# Mutating a minibinder against precorrin-2 dehydrogenase

The target is precorrin-2 dehydrogenase from Enterococcus.

Target sequence: MYPIMIDIKQFPVIVFGGGKIATRKVRQLVKEAARPMVIAPDLTEELEDLLRHDKITAQKRPFKAGDTTSYTFVFICTNDSAVNQQILEETTAEQFVNDTTKQERSNFFNLAIVEKKGFKIAISSQGSSPTKTKQLKQKIEKLIENEEA

Starting binder: GVLVLVVPPPEDDEDYITILITQTDDDGEISYILLFIREDGSEVVRAARRASPAADRLAEKIVKLVRQ

Folding the sequences together gives this model.
């Protein structure tokens, strides 16, 4: 597993879904100055607010075939397993896909991230439980609190 | 902005903890330390670019923390 850093705002990003999971992913993307396209029949109030402030673009409809075309980063965040499968099946090996419902089908992941005192620290533990990664994240946060940047 | 992402390798090396420490300077230049730390603490592989003294100290403390 290789950690990478990218300037995400340089790439076309699409997010399928308008619920709580999609909102969390979109919030982080906007924090990094990306302006994703969101496709969902309904959007949370937070997503509506981001749309009103021109922080995202959106189409309020279900997924349809061809929607992933020309996007480099694809986030699959719908409540419908059949729709998620359809989205995944049209993606190609040249796309970065995060399926939030089937992580084994994703070719990239969000990492445990600590941002404090001018550092951004990504933490991954291959083969380890999510609990072990969370515990390590908490210990590293404590270390940084005692460190000068 | 920068989003830190990990692309899983196709081969399994399940005994490593991966730590990527980054800083962005005022010009937007990215410095980093990448650590691969074997879970039993027996081995550390390090790669770095433009690492600050503060980042070096933090990396050493993280290695000690993992080895406990």
């Amino acid at each position: 597993m290789y950690p990478i850093m990218i300037d995400i705002k340089q790439f076309p990003v699409i997010v399928f879904g308008g619920g709580k999971i999609a909102t969390r992913k979109v919030r982080q993307l906007v924090k990094e100055a990306a302006r994703p396209m969101v496709i969902a029949p309904d959007l949370t109030e937070e997503l509506e607010d981001l749309l009103r402030h021109d922080k995202i673009t959106a189409q309020k409809r279900p997924f349809k075939a061809g929607d992933t075309t020309s996007y480099t980063f694809v986030f699959i965040c719908t409540n419908d397993s059949a729709v998620n499968q359809q989205i995944l099946e049209e993606t190609t090996a040249e796309q970065f896909v995060n399926d939030t419902t089937k992580q084994e089908r994703s070719n990239f992941f969000n990492l445990a991230i600590v941002e404090k005192k001018g550092f951004k620290i990504a933490i991954s533990s291959q083969g380890s439980s999510p609990t072990k990664t969370k515990q390590l994240k908490q210990k590293i946060e404590k270390l940084i609190e005692n460190e000068e940047a | 902005g920068v989003l830190v992402l990990v692309v899983p390798p196709p081969e399994d090396d399940e005994d490593y903890i991966t730590i990527l420490i980054t800083q962005t300077d005022d010009d937007g230049e990215i410095s980093y330390i990448l650590l691969f730390i074997r879970e039993d603490g027996s081995e550390v592989v390090r790669a770095a670019r433009r690492a600050s003294p503060a980042a070096d100290r933090l990396a050493e403390k993280i290695v000690k923390l993992v080895r406990q």

All structures and binding outcomes here are computed predictions, not measurements.

## Asp13 to Gln, Ala54 to Lys

Is predicted binding better after mutating the binder's Asp13 to Gln and Ala54 to Lys? Not better; about the same. Loop position 13 only grazes target Gln126 either way, and helix position 54 rests against target Ala149 as before. Neither mutation is kept.

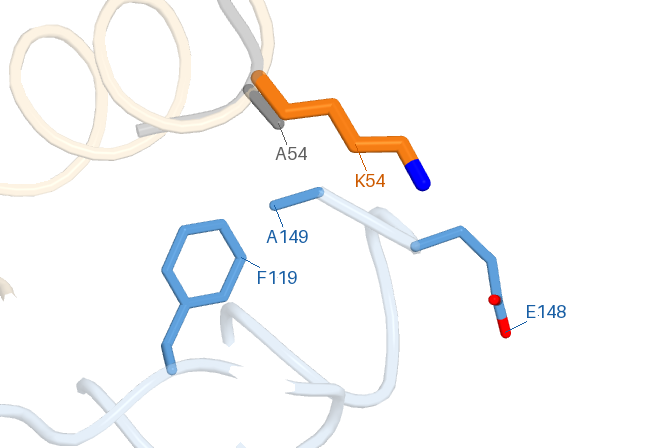
Ala54 to Lys near target Phe119, Glu148 and Ala149, with the old side chain gray, the new one orange and target residues blue. In every panel, a dashed line is a polar contact in that particular model; the discussion ignores those that don't recur across predictions.

## Leu5 to Ile, Val6 to Gly

Do Leu5 to Ile and Val6 to Gly leave the target more firmly bound? Yes, more firmly, the prediction says, and both are kept.

In the binder's first strand, Ile5 retains its backbone hydrogen bond to target Ile4 and packs against target Ile4, Ile6 and Phe108, leaving Phe73. Gly6 gives up valine's contacts with target Met1, Tyr2, Pro3 and Leu111 but gains a backbone bond to Phe109. Removing the side chain may let the backbones approach, though either mutation could account for the gain.

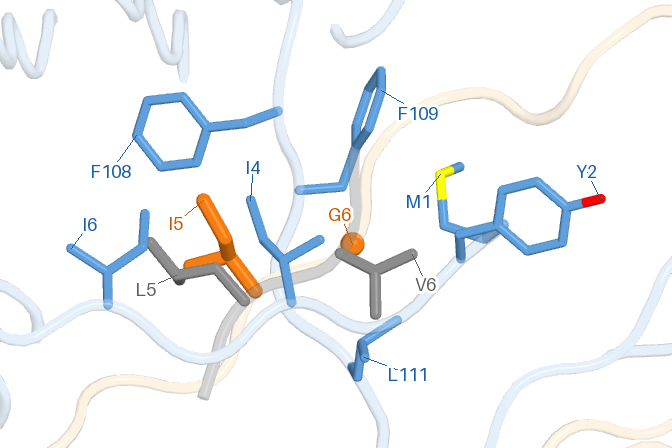
Leu5 to Ile and Val6 to Gly near target Ile4, Ile6, Phe108 and Phe109.

## Val7 to Pro, Pro9 to Asp

How is predicted binding affected by Val7 to Pro and Pro9 to Asp? Negatively, so both are dropped.

Proline has no backbone NH to donate, and position 7 loses its hydrogen bonding with target Tyr2, touching only Met1. Asp9 abandons the loop's contacts with target Met1, Tyr2 and Gln126. Binder Leu3 also loses its backbone bond to target Ile6, suggesting that the strand pairing loosens.

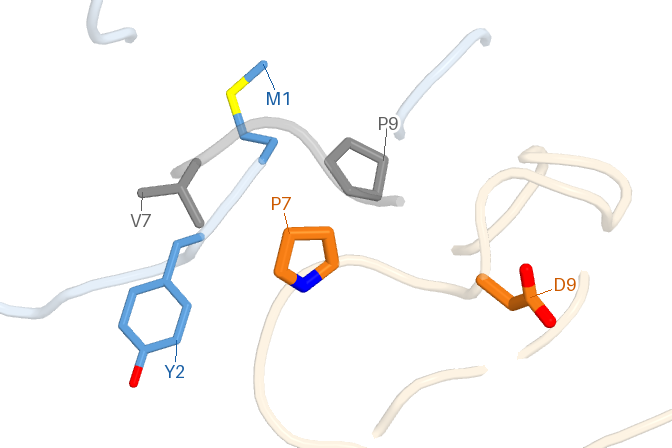
Val7 to Pro and Pro9 to Asp near target Met1 and Tyr2, with the old binder overlaid on the new pose.

## Glu14 to Asp, Val66 to Ile

How does binding shift, if at all, with Glu14 to Asp and Val66 to Ile? It isn't predicted to shift appreciably. The loop acid still just brushes target Gln126, and the slightly larger hydrophobic side chain in the helix still meets target Leu136. Neither is adopted.

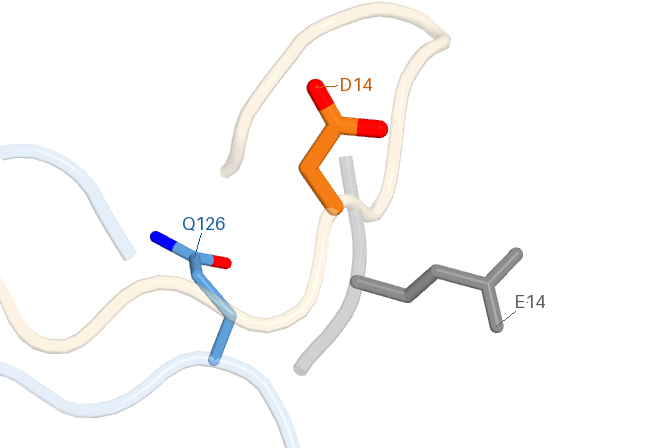
Glu14 to Asp beside target Gln126.

## Val7 to Leu, Thr22 to Ile

Are Val7 to Leu and Thr22 to Ile enhancing, neutral or detrimental for predicted affinity? Neutral, and neither is kept.

Leu7 preserves the backbone bond to target Tyr2 and reaches Phe108 as well as Ile4. In the second strand, Ile22 trades threonine's side-chain hydrogen bond to the target Lys120 backbone for packing against Met5 and Lys120. Gains and losses may cancel.

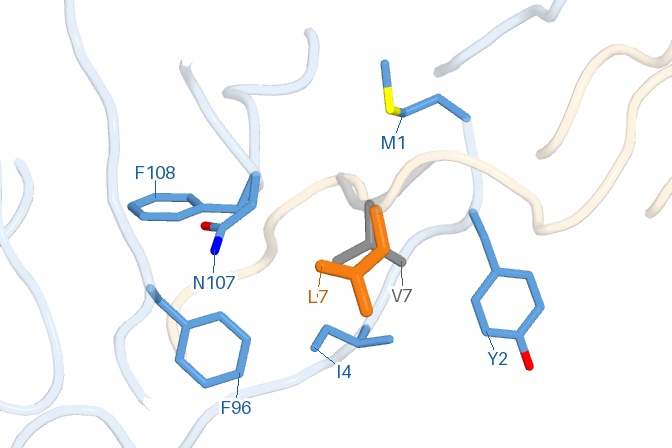
Val7 to Leu near target Tyr2, Ile4 and Phe108.

## Gly6 to Arg, Leu20 to Arg

Is modelled binding better after Gly6 to Arg and Leu20 to Arg? No, it is far worse, and both are discarded.

Arg6 loses the backbone bond to target Phe109 and lies against Gln126 instead. Arg20 keeps its strand pairing with target Ala122 but loses leucine's packing on Pro3 and Met5. Long, charged side chains probably fit poorly among these nonpolar residues, though the blame cannot be divided.

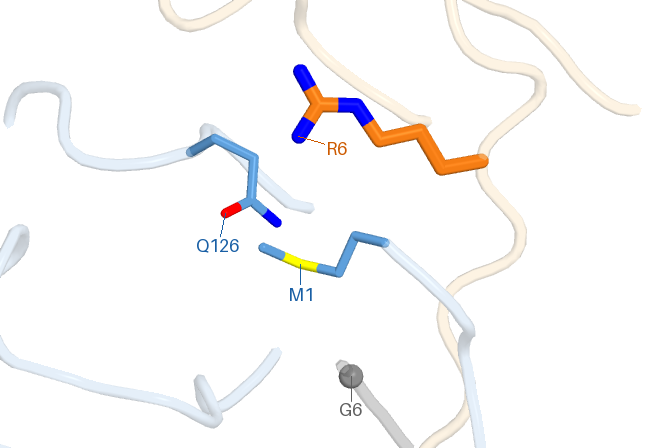
Gly6 to Arg near target Met1 and Gln126, with the old binder overlaid on the new pose.

## Ile30 to Tyr, Ala54 to Gly

With Ile30 to Tyr and Ala54 to Gly, is the target held more firmly than by the best design so far? No, about as firmly, by prediction. Tyr30, in the third strand, makes fuller contact with target Met5, while Gly54, like alanine, scarcely reaches target Phe119. Both are set aside.

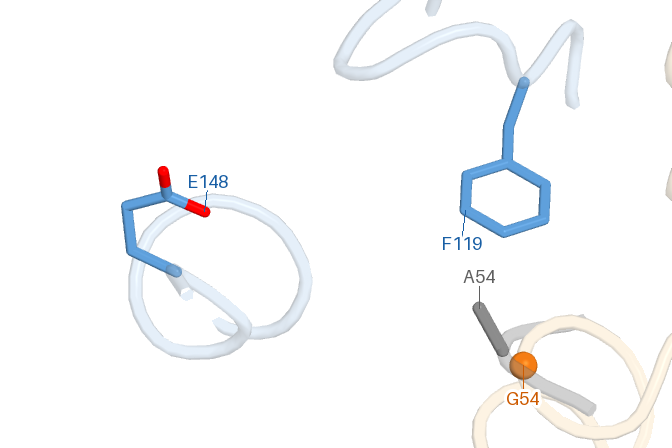
Ala54 to Gly near target Phe119 and Glu148.

## Val2 to Tyr, Glu14 to Pro

What do Val2 to Tyr and Glu14 to Pro do to computed binding? They improve it, and both are carried forward.

The binder's new Tyr2 keeps the backbone-mediated bonds to target Glu32 and Lys120 and the contact with Met5, and now packs against Lys120 instead of Ile6. An aromatic ring can lie well along lysine's hydrocarbon stem. Pro14 hardly touches target Gln126 but might stiffen the loop, so either could contribute.

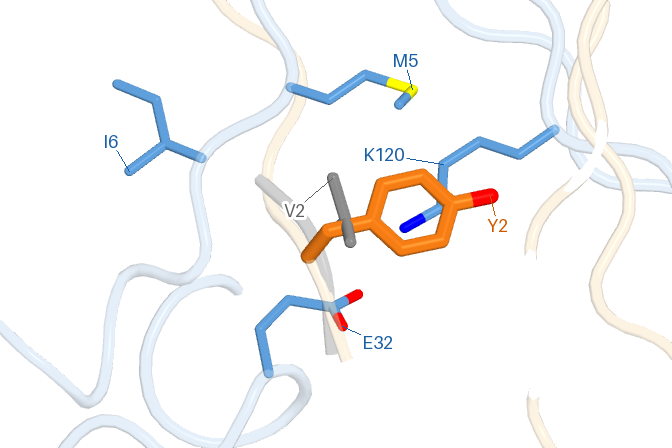
Val2 to Tyr among target Met5, Ile6, Glu32 and Lys120.

## Pro8 to Arg, Pro10 to Val

Does binding shift with Pro8 to Arg and Pro10 to Val? Hardly, in the model, so the prolines stay.

Arg8 still meets target Phe109 but leaves Met1, and Val10 loses contact with target Tyr2. Binder Tyr16 also loses its backbone bond to target Gln126. These contacts around the loop appear dispensable.

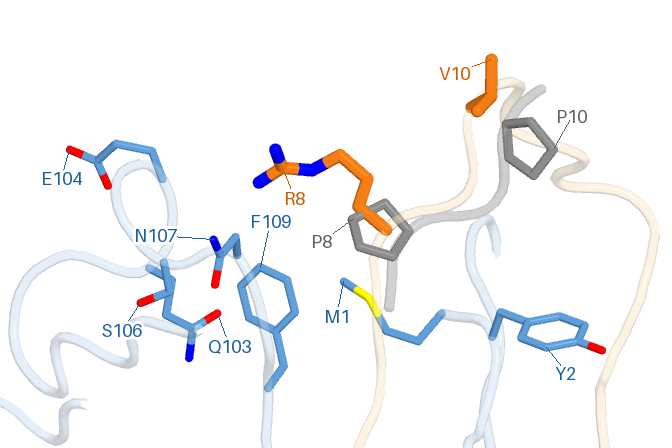
Pro8 to Arg and Pro10 to Val near target Met1, Tyr2 and Phe109.

## Tyr2 to Arg, Pro8 to Lys

How would you classify the predicted effect of mutating binder Tyr2 to Arg and Pro8 to Lys? Detrimental; neither is kept.

Arg2 touches target Met5, Ile6 and Asp7 but no longer packs against Lys120, whose positive charge it shares. Lys8 retains only target Phe109, just as the tolerated Arg8 does. That makes position 2 the likelier cause.

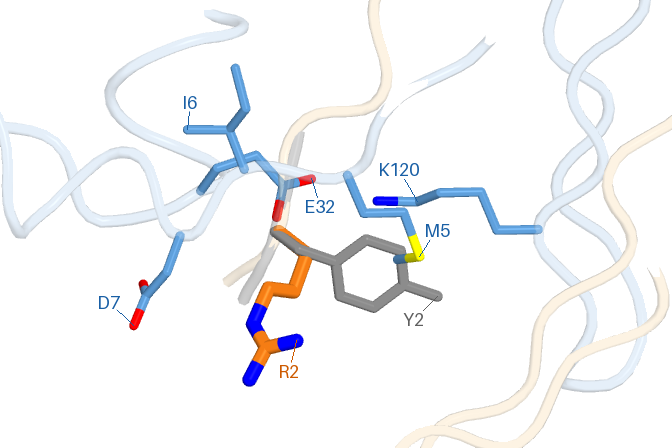
Binder Tyr2 to Arg near target Met5, Asp7 and Lys120.

## Val7 to Ile, Thr22 to Ser

Is predicted binding better after Val7 to Ile and Thr22 to Ser? Better, yes, and both join the best design so far.

Ile7, strand-friendly like valine, keeps the backbone bond to target Tyr2 and the packing on Ile4. Ser22 preserves threonine's hydrogen bonds to target Lys120 while losing contact with Met5. With no new partners, the contacts do not explain the gain.

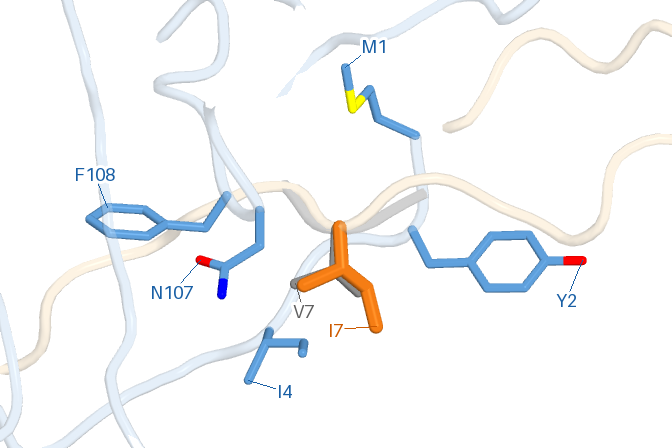
Val7 to Ile near target Tyr2, Ile4 and Phe108.

## Thr18 to Arg, Glu43 to Asp

Do Thr18 to Arg and Glu43 to Asp tighten the hold on the target? No, the expected hold is about as firm, and neither is kept.

Arg18 maintains the second strand's backbone bond to target Ser124 and its contact with Pro3, adding target Tyr2, while binder Ile19 slips off target Ile123. Position 43, in the fourth strand, has no lasting target contact with either acid.

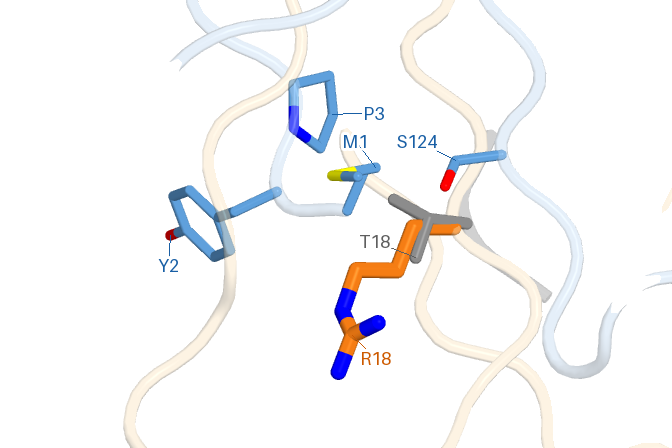
Thr18 to Arg near target Tyr2, Pro3 and Ser124.

## Pro9 to Asp, Thr18 to Arg

How is predicted binding affected when Pro9 to Asp accompanies Thr18 to Arg? It isn't, really, and the variant is set aside.

Arg18 again reaches target Tyr2, while Asp9 loses proline's contacts with target Tyr2 and Gln126. Since Asp9 is tolerated here, Pro7 probably caused the earlier decline, although the surrounding sequence has since changed.

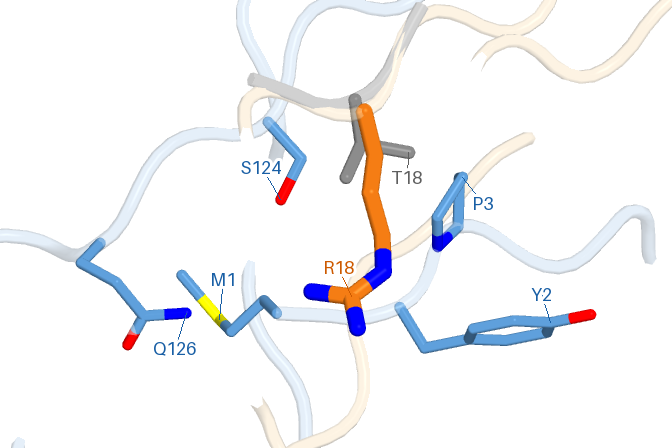
Thr18 to Arg near target Tyr2, Pro3, Ser124 and Gln126.

## Gly6 to Asn, Asp15 to Glu

Which way, if any, does binding shift with Gly6 to Asn and Asp15 to Glu? The prediction shifts sharply downward, so both are dropped.

Asn6 keeps the backbone bond to target Phe109, packs against Met1, Phe109 and Leu111, and hydrogen-bonds to Ser124. Glu15 loses only faint loop contacts with target Gln126 and Gly127. The contacts alone do not explain the fall. Crowding or burial of a polar group at position 6 is plausible, and would fit the valine and arginine results.

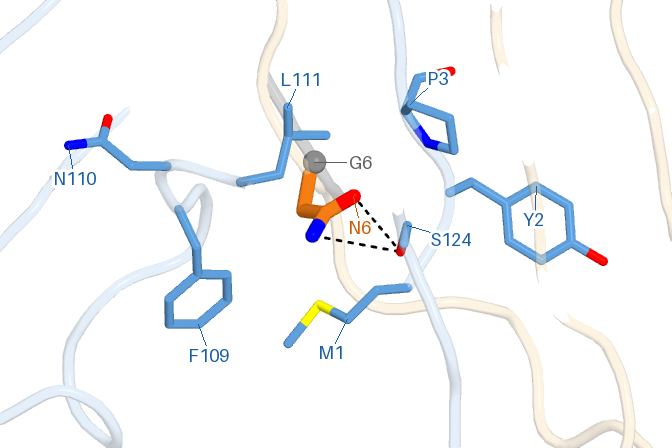
Gly6 to Asn among target Met1, Phe109, Leu111 and Ser124.

## Asp15 to Leu, Ser22 to Glu

Are Asp15 to Leu and Ser22 to Glu enhancing, neutral or detrimental for computed affinity? Strongly detrimental; neither is kept.

Leu15 settles against target Gln126. Glu22 packs against target Lys120 without forming a salt bridge and loses serine's side-chain hydrogen bond, while binder Tyr2 loses its packing on that lysine. Ile22 lacks the hydrogen bond too and is tolerated, so disturbing the tyrosine is a likelier explanation. Asp15 may also matter, since both variants replacing it fare much worse.

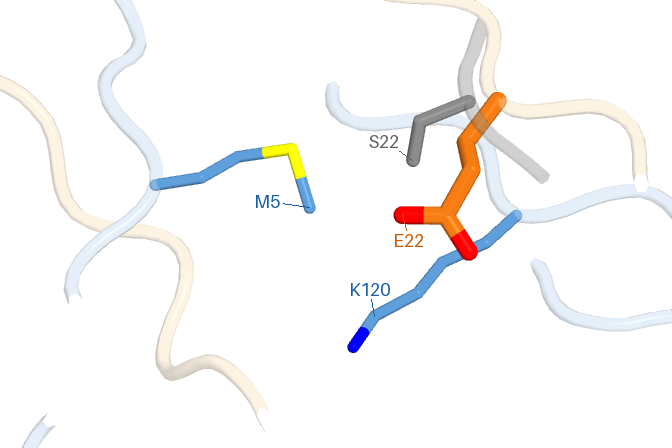
Ser22 to Glu beside target Met5 and Lys120.

## Glu11 to Asp, Asp13 to Glu

Is modelled binding better after Glu11 to Asp and Asp13 to Glu? Not better; essentially unchanged, and neither is adopted. Loop position 11 makes no stable target contact either way. Glu13 gives up aspartate's hydrogen bond to target Tyr2 and only skims Gln126, so that bond seems to add little.

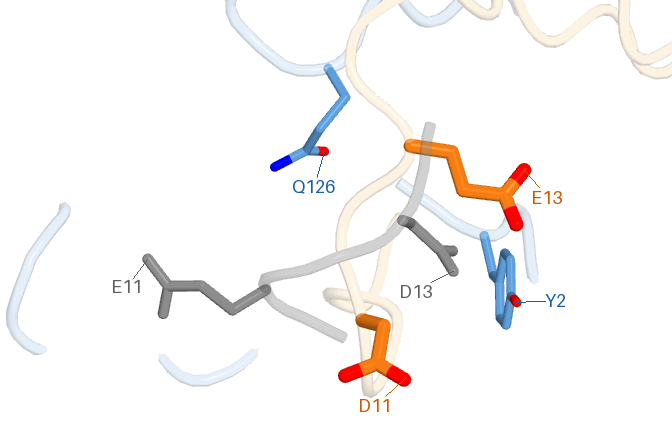
Asp13 to Glu and Glu11 to Asp near target Tyr2 and Gln126.

## Gly1 to Ala, Ile30 to Leu

Do Gly1 to Ala and Ile30 to Leu leave the target more firmly bound? No, about as firmly, the model predicts. Ala1, at the binder's tip, now rests against target Glu32, and Leu30 against target Met5. Closer contact at these marginal sites brings no evident benefit, and neither is kept.

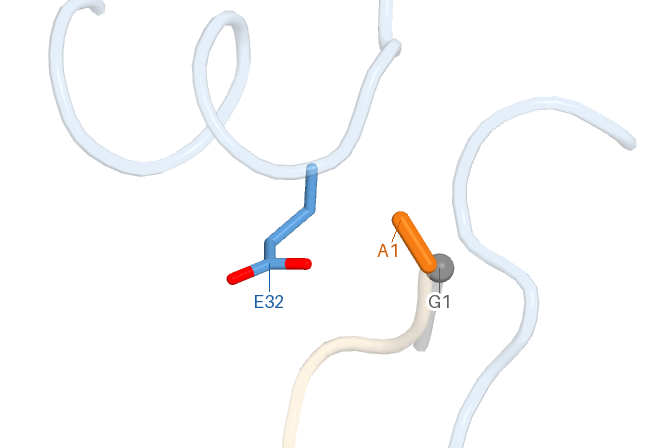
Gly1 to Ala beside target Glu32.

## What this target wants from a binder

The best design overall carries Val2 to Tyr, Leu5 to Ile, Val6 to Gly, Val7 to Ile, Glu14 to Pro and Thr22 to Ser. It is predicted to bind far better than the starting binder, with a confidently modelled interface.

Final binder: GYLVIGIPPPEDDPDYITILISQTDDDGEISYILLFIREDGSEVVRAARRASPAADRLAEKIVKLVRQ

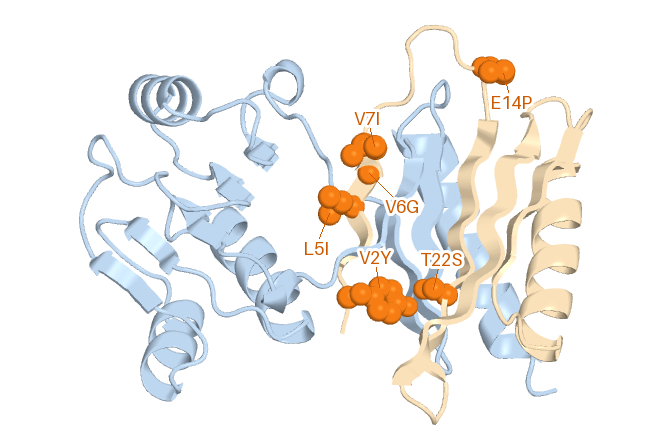
The final complex, with the target pale blue, the binder pale orange and the mutated side chains as orange spheres.

The predictions favor two paired strands: binder residues 3 to 7 along target Tyr2 to Ile6, and 16 to 22 along target Lys120 to Gln126. Hydrophobic side chains suit binder positions 5, 7 and 20, glycine suits 6, and tyrosine at 2 and a small hydroxyl at 22 suit the region around target Lys120.

The helix supplies contacts that are retained but little tested. Binder Leu58, Ile62 and Val66 cover target Phe119, Ile140 and Leu136, while binder Arg57 and Lys61 form salt bridges with target Glu147.

Loop positions 8 to 11, 13 and 14 appear forgiving, as do 18, 30 and 54. Because mutations come in pairs, individual effects remain inferences, but the predictions argue against proline at 7, a side chain at 6, arginine at 2 or 20, glutamate at 22, and replacing Asp15.